# Reshaping a nanobody against a DUF1508 domain-containing protein

An aspartate sits on a helix of the target, a DUF1508 domain-containing protein, with a second aspartate one turn before it and a tyrosine one turn after. Nearby strands add hydrophobic side chains to the site.

Target sequence: MASFVITKRFSGDYKFELTSRKGKTIFTSKAYELRMDCESDVEYVRSAFQTCSFVKFKTTGGKFFFRLVIGDVVMATSRKYTTELMVQKGIDEIVKYGSEAEILDFSNNDFKFED

Starting nanobody: QVQLVESGGALVQPGGSLRLSCAASGFTESTIRESWYRQAPGKEREWVAAIYSVNGYTSYEDSVKGRFTISRDDARNTVYLQMNSLKPEDTAVYYCARATYTEDKQKTYWGQGTQVTVSS

Folding the sequences together gives this model.
Amino acid sequence: MASFVITKRFSGDYKFELTSRKGKTIFTSKAYELRMDCESDVEYVRSAFQTCSFVKFKTTGGKFFFRLVIGDVVMATSRKYTTELMVQKGIDEIVKYGSEAEILDFSNNDFKFED
Amino acid sequence: QVQLVESGGALVQPGGSLRLSCAASGFTESTIRESWYRQAPGKEREWVAAIYSVNGYTSYEDSVKGRFTISRDDARNTVYLQMNSLKPEDTAVYYCARATYTEDKQKTYWGQGTQVTVSS
């Protein structure tokens, strides 16, 4: 059960990440100037897992990652994996379960667990 | 030089309708999303609606769902906001915005705004 997590960086920019149940980052967005633009793109990405492209890459160090692309726009970049098989398993899990991921916003303390 | 120009703002009675337009020119970067925001006096600018370039996905702020519709005319490079069943609380300056993708982050461009006033 993965979650989208919205955070604010020290720079003041926002980002979203998809994280696993154990808190491990699966992929990370680029920076956003406005929180609501970041949240809008989370909803957009979540709606598009069945139709987007996951483009796989190999690093010079022999590791693997993917980029999530809608149209010709890169929306997010994955963590590094040790094998191509592990990248593909990660992609398959996103396609199967990612559209049901909940959204957790930690950027302005808008998410109130106890309240 | 990039330019966003809003038009269509007016004074209208409660329950009335308006259509706002946002004509874009000069953009060379890939566009991800086009949006409408609004700002009432003494309040923060708030998001109203968005439309995505690739697949036409739309989303709306809860208070305008069912009353407002965002749409795009690609041939005219223009985005519209059809506003129906207007309420006094919709009174604001409405801004269009275009989000483009750059190497490091998204960049948002703003228009100058158009005033919408809903009053008896």
């Amino acid at each position: 059960m993965a979650s989208f997590v919205i955070t604010k960086r020290f720079s003041g920019d926002y980002k979203f990440e998809l994280t696993s149940r154990k808190g491990k980052t699966i992929f990370t967005s680029k920076a956003y100037e406005l929180r609501m633009d970041c949240e809008s793109d989370v909803e957009y990405v979540r709606s598009a897992f069945q139709t987007c492209s996951f483009v796989k890459f190999k690093t010079t160090g022999g590791k693997f990652f993917f980029r999530l692309v809608i149209g010709d726009v890169v929306m997010a970049t994955s963590r590094k994996y040790t094998t191509e098989l592990m990248v593909q398993k990660g992609i398959d899990e996103i396609v199967k379960y990612g559209s049901e991921a909940e959204i957790l916003d930690f950027s302005n303390n808008d998410f109130k667990f106890e309240d | 030089q990039v330019q966003l120009v809003e038009s269509g703002g007016a004074l209208v009675q409660p329950g009335g309708s308006l259509r706002l337009s946002c004509a874009a020119s000069g953009f060379t970067e890939s566009t991800i999303r086009e949006s409408w925001y609004r700002q009432a006096p003494g309040k923060e600018r708030e998001w109203v609606a968005a439309i995505y370039s690739v697949n036409g996905y739309t989303s709306y702020e809860d208070s305008v769902k069912g009353r407002f519709t965002i749409s795009r005319d690609d041939a005219r490079n223009t985005v519209y906001l059809q506003m129906n069943s207007l309420k006094p609380e919709d009174t604001a300056v409405y801004y269009c915005a275009r989000a483009t993708y750059t190497e490091d982050k998204q960049k948002t461009y703003w228009g100058q705004g158009t005033q919408v006033t809903v009053s008896s």

Every structure and outcome here is predicted by computation, and none is measured. Residues are numbered sequentially along each chain, not by an antibody scheme.

Initially, binder R33, Y52 and Q106 meet that aspartate, D41, while framework residues W47 and W110 rest on target M36 and L34. Each step modifies the working design, the best so far, and its substitutions are kept only if the variant is superior.

## Step 1: N55D, T102S and K105W

N55 in CDR2 grazes target Y44. In CDR3, T102 brushes target K30, and K105 forms a salt bridge with target D13. The variant is superior by the score and becomes the working design.

D55 lies against Y44 and hydrogen-bonds to it, S102 has no lasting contact, and W105 only skims K30. A carboxylate is a good partner for a tyrosine hydroxyl, which may offset the lost salt bridge, although the three substitutions share the credit.

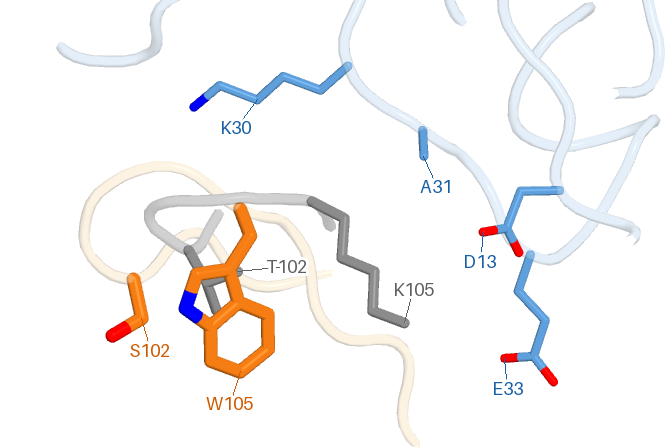
K105W and T102S near target D13, K30, A31 and E33, with old side chains gray, new ones orange and target residues blue. These views use one predicted model apiece and draw its polar contacts as dashes; the text follows the consensus of the predictions, so the two can differ.

## Step 2: T100D and Y101V

In CDR3, T100 has no stable partner, while Y101 hydrogen-bonds to target K30 and rests on V73. The modelled interaction gets stronger, and both substitutions are kept.

D100 remains free, and V101 lies against K30 and V73. Binder I32 gains target M75, binder V54 picks up I70, and the S102 backbone bonds to K30. The smaller valine may let the loops settle closer.

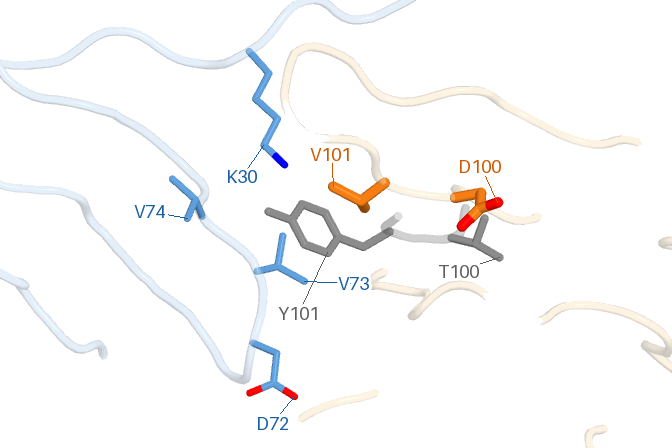
Y101V and T100D near target K30 and V73.

## Step 3: R33S and S59D

R33 in CDR1 forms salt bridges with target D37 and D41, and S59 in CDR2 grazes target S40. By the score, this variant is far inferior, and it has no reliable placement. Serine cannot replace the positive charge, and an extra carboxylate may be unwelcome beside an acidic helix.

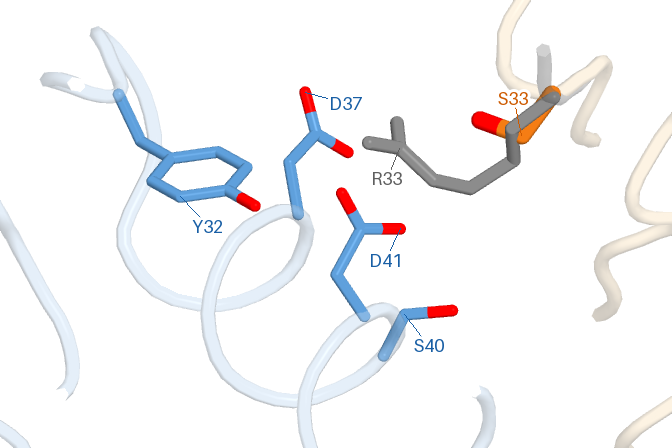
R33S, overlaid on the earlier pose, near target D37 and D41.

## Step 4: Y52M and Y57R

In CDR2, Y52 hydrogen-bonds to the side chains and backbone of target S40 and D41 and leans on Y44. Its neighbor Y57 covers target Y44 and S47. The modelled interaction gets much weaker, leaving the arrangement uncertain. Losing both rings and the Y52 hydroxyl plausibly loosens the hold on the helix.

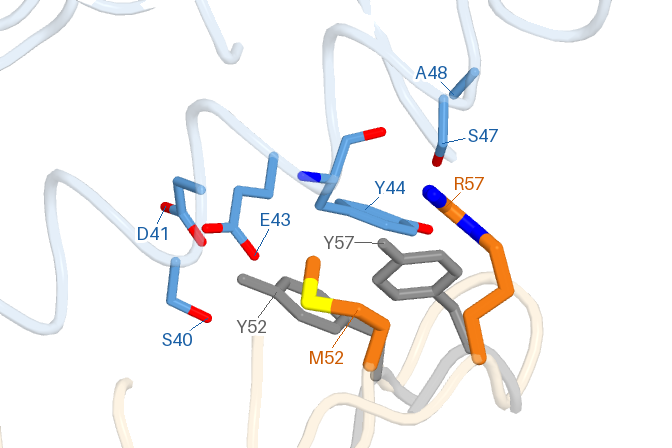
Y52M and Y57R, overlaid on the earlier pose, near target S40, D41, Y44 and S47.

## Step 5: R33N and D55T

Binder R33 pairs with both helix aspartates, and D55 bonds to target Y44. The result is greatly inferior by the score, with no dependable contacts to inspect. Neutral, short asparagine is probably a poor substitute for arginine between two acids.

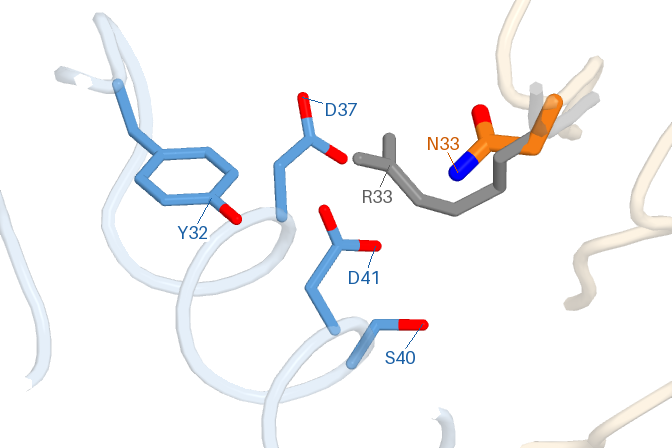
R33N near target D37 and D41.

## Step 6: Y52V, Y57F and W105K

The two binder tyrosines flank target Y44, while W105 now rests on target A31 and E33. A much weaker modelled interaction follows, without a settled complex. Valine lacks the reach and hydroxyl of Y52, a likely cost that cannot be separated from the other changes.

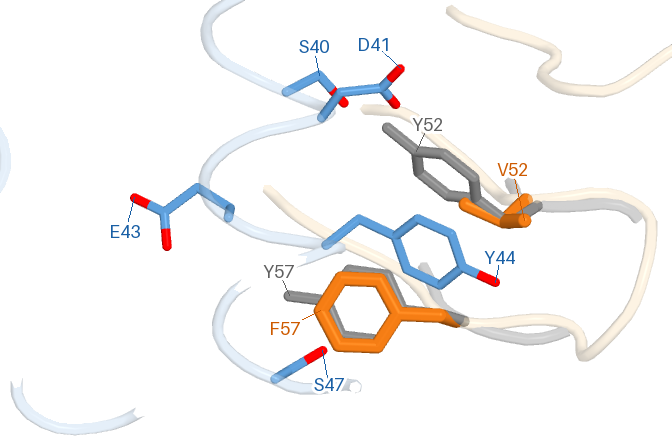
Y52V and Y57F near target S40, D41, Y44 and S47.

## Step 7: Y52V and Q106M

Binder Y52 and Q106 both hydrogen-bond to target D41. Q106, in CDR3, also bonds to target Y32 and the A31 backbone. This pair proves far inferior by the score and cannot be positioned with confidence. Two nonpolar replacements would leave D41 short of hydrogen-bond donors.

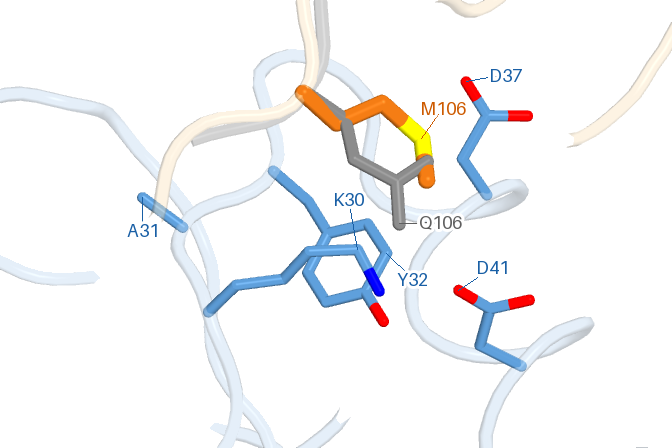
Q106M near target A31, Y32 and D41.

## Step 8: Y52W, S102G and E103D

Binder Y52 engages target S40, D41 and Y44. In CDR3, the S102 backbone bonds to target K30, which E103 only brushes. The modelled interaction weakens sharply.

W52 still contacts all three helix residues, but of the hydrogen bonds it keeps only that to the D41 side chain. The K30 contacts persist, so the lost helix bonds are a plausible cause, though glycine may also loosen CDR3.

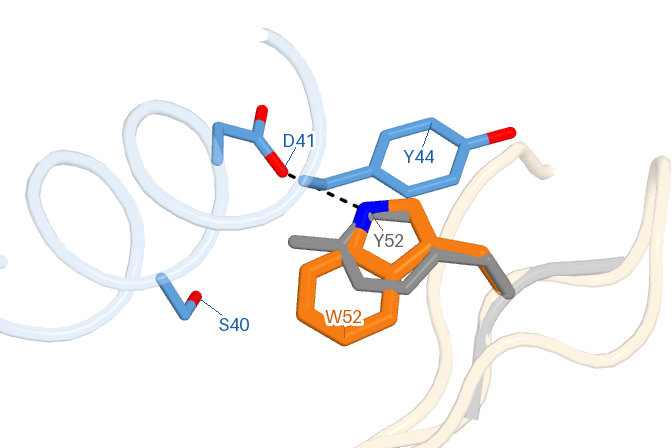
Y52W near target S40, D41 and Y44.

## Step 9: R33L, V54Y and V101Y

Binder R33 bridges the aspartates, V54 in CDR2 lies on target I70 and G71, and V101 meets target K30 and V73. The score places the variant far below the working design, and no trustworthy pose emerges. Leucine removes the charge pairing, and the tyrosines may crowd the strands.

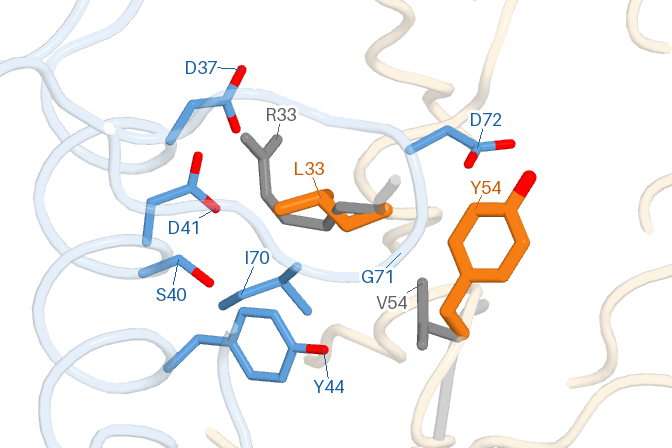
V54Y and R33L, overlaid on the earlier pose, near target D37, D41, I70 and G71.

## Step 10: R33K, Y52R and V54N

Binder R33 and Y52 converge on target D41, and V54 covers target I70. Here the modelled interaction is much weaker and its geometry unresolved. Added positive charge apparently cannot make up for the lost shapes and hydrophobic contact.

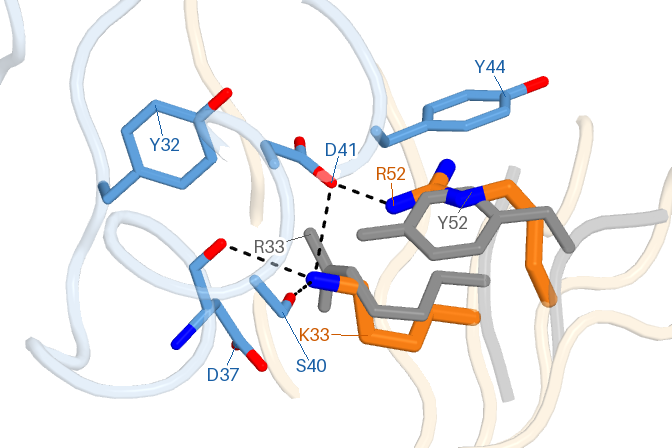
R33K and Y52R near target D37, D41 and Y44.

## Step 11: Y52N and Y57S

Both binder rings lie against target Y44. With small polar residues in their place, the design is far inferior by the score and finds no convincing position. Asparagine and serine can form hydrogen bonds but probably lack the necessary reach and surface.

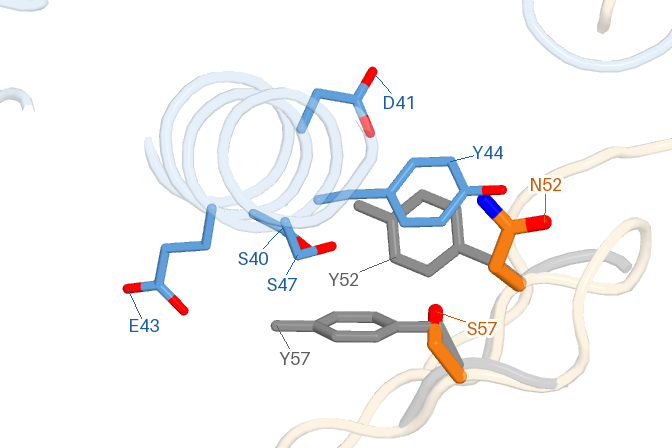
Y52N and Y57S, overlaid on the earlier pose, near target D41, Y44 and S47.

## Step 12: R33Y, Y52E and D104W

Binder R33 and Y52 engage target D41, while D104 in CDR3 pairs backbone to backbone with target A31. The modelled interaction becomes far weaker, with no clear docking. Removing a cation while placing glutamate beside D41 likely creates repulsion.

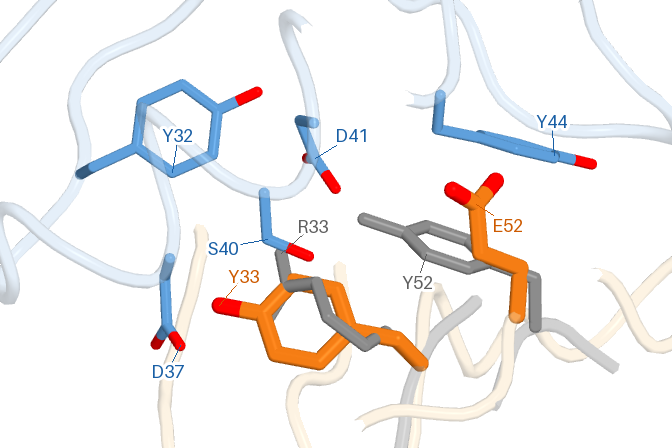
Y52E and R33Y, overlaid on the earlier pose, near target D37 and D41.

## Step 13: Y52F, D55N and Y57F

All three binder residues touch target Y44, and Y52 also bonds to target S40 and D41. These conservative substitutions are greatly inferior by the score, and the pose is uncertain. Both rings survive, which suggests that the hydroxyls, the D55 charge, or some combination matter.

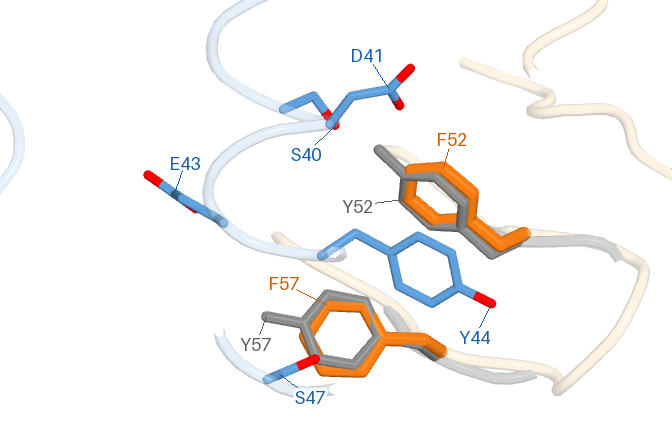
Y52F and Y57F, overlaid on the earlier pose, near target S40, D41 and Y44.

## Step 14: R33K, S59P and E103D

Binder R33 pairs with target D37 and D41, while S59 and E103 skim target S40 and K30. The modelled interaction gets much weaker.

Yet K33 keeps both salt bridges, P59 still grazes S40, and D103 gains a backbone bond to K30. The contacts do not explain the loss, though proline might strain the binder's backbone.

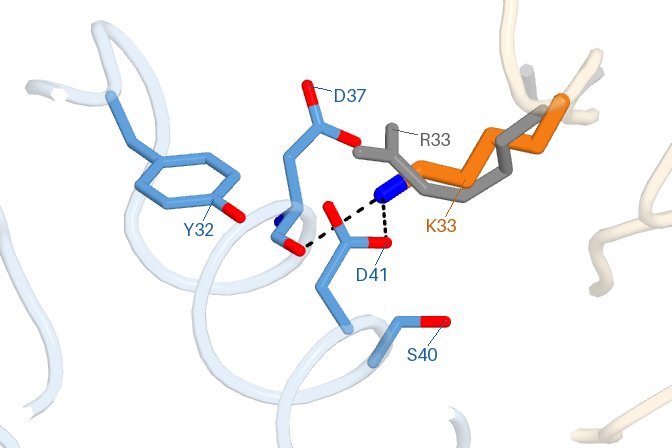
R33K near target D37 and D41.

## Step 15: Y52W and T108H

Binder Y52 bonds to target S40 and D41, and T108 in CDR3 bonds to target D37 and touches L34. The variant is far inferior by the score, with no reliable complex. Two bulkier side chains may fit poorly against the helix.

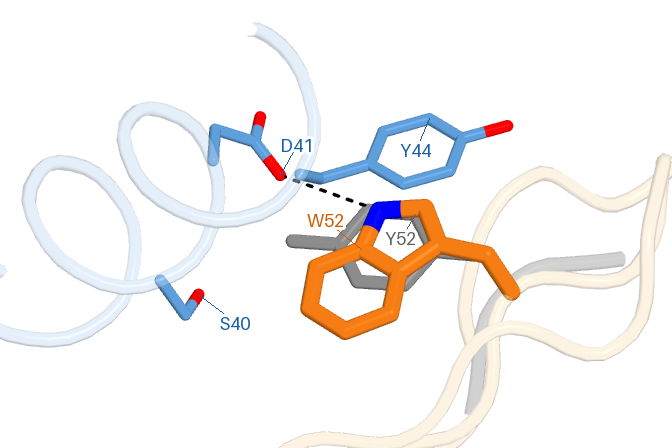
Y52W near target S40, D41 and Y44.

## Step 16: I32F, S102T and W105K

I32 in CDR1 contacts target V73 and M75, the S102 backbone bonds to target K30, and W105 covers target A31 and E33. The modelled interaction weakens greatly.

F32 has no lasting contact, and binder T31 takes over V73. T102 merely brushes K30, binder V54 loses I70, and K105 touches A31 and restores the salt bridge to target D13. That bridge seemingly cannot offset the scattered losses.

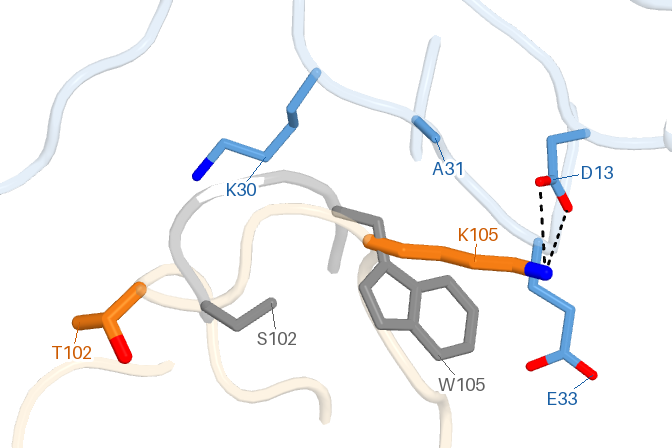
W105K and S102T near target D13, K30, A31 and E33.

## Step 17: Y52D, W105Y and T108S

Binder Y52 bonds to target S40 and D41, W105 rests on A31 and E33, and T108 meets L34 and D37. By the score the variant is much inferior, and its placement is doubtful. A short acid at position 52 would lose the ring contact and could repel D41.

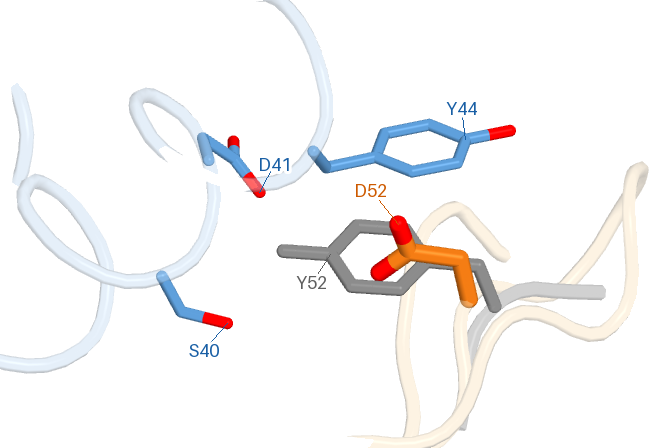
Y52D, overlaid on the earlier pose, near target S40, D41 and Y44.

## Step 18: E29S, I32Y and V101I

E29 in CDR1 has no stable partner, I32 touches target V73 and M75, and V101 touches target K30 and V73. The modelled interaction gets stronger, and all three substitutions are kept.

Binder S29 and Y32 make no lasting contact, while I101 and T31 rest on V73. Binder Q106 gains a backbone bond to target E33, so closer pairing of CDR3 with that loop may contribute. The I32 contacts vanish here as in step 16, suggesting that their loss alone does not explain that earlier result.

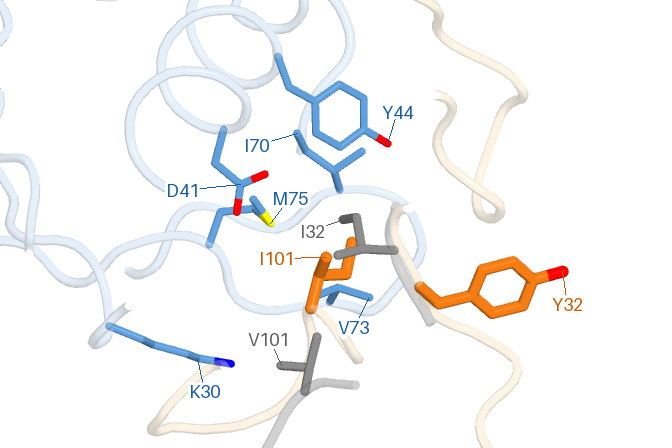
V101I and I32Y near target K30, V73 and M75.

## The resulting design

The best design carries E29S, I32Y, N55D, T100D, Y101I, T102S and K105W. It is far superior to the start by the score, and its interface is predicted with confidence.

Final sequence: QVQLVESGGALVQPGGSLRLSCAASGFTSSTYRESWYRQAPGKEREWVAAIYSVDGYTSYEDSVKGRFTISRDDARNTVYLQMNSLKPEDTAVYYCARADISEDWQKTYWGQGTQVTVSS

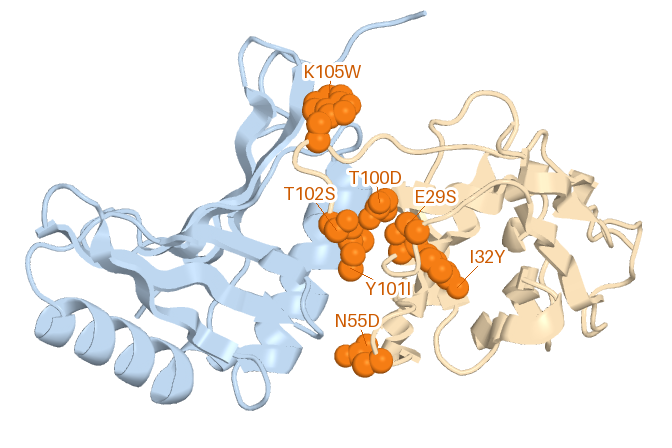
The final complex, with the target pale blue, the binder pale orange and side chains that differ from the start as orange spheres.

## What this target wants

At the acidic helix, the predictions favor arginine at binder position 33 to pair with D37 and D41, and tyrosine at 52 to supply both a ring and a hydroxyl. Every variant altering either fares far worse, although each also carries other substitutions. Binder Y37, Q106 and T108 add hydrogen bonds to the same aspartates, while D55 and Y57 engage target Y44.

Around this polar center, the predictions favor branched aliphatic residues at binder positions 54 and 101, against target I70 and V73. Tryptophans at 47, 105 and 110 provide broad contact, and the CDR3 backbone pairs with the target loop from K30 to E33.

The changes to avoid appear to be removing hydrogen-bond donors from the aspartates, placing acids beside them, and assuming that a similar residue can stand in at 33 or 52. The predicted gains come from the rim of the interface, with its center left intact.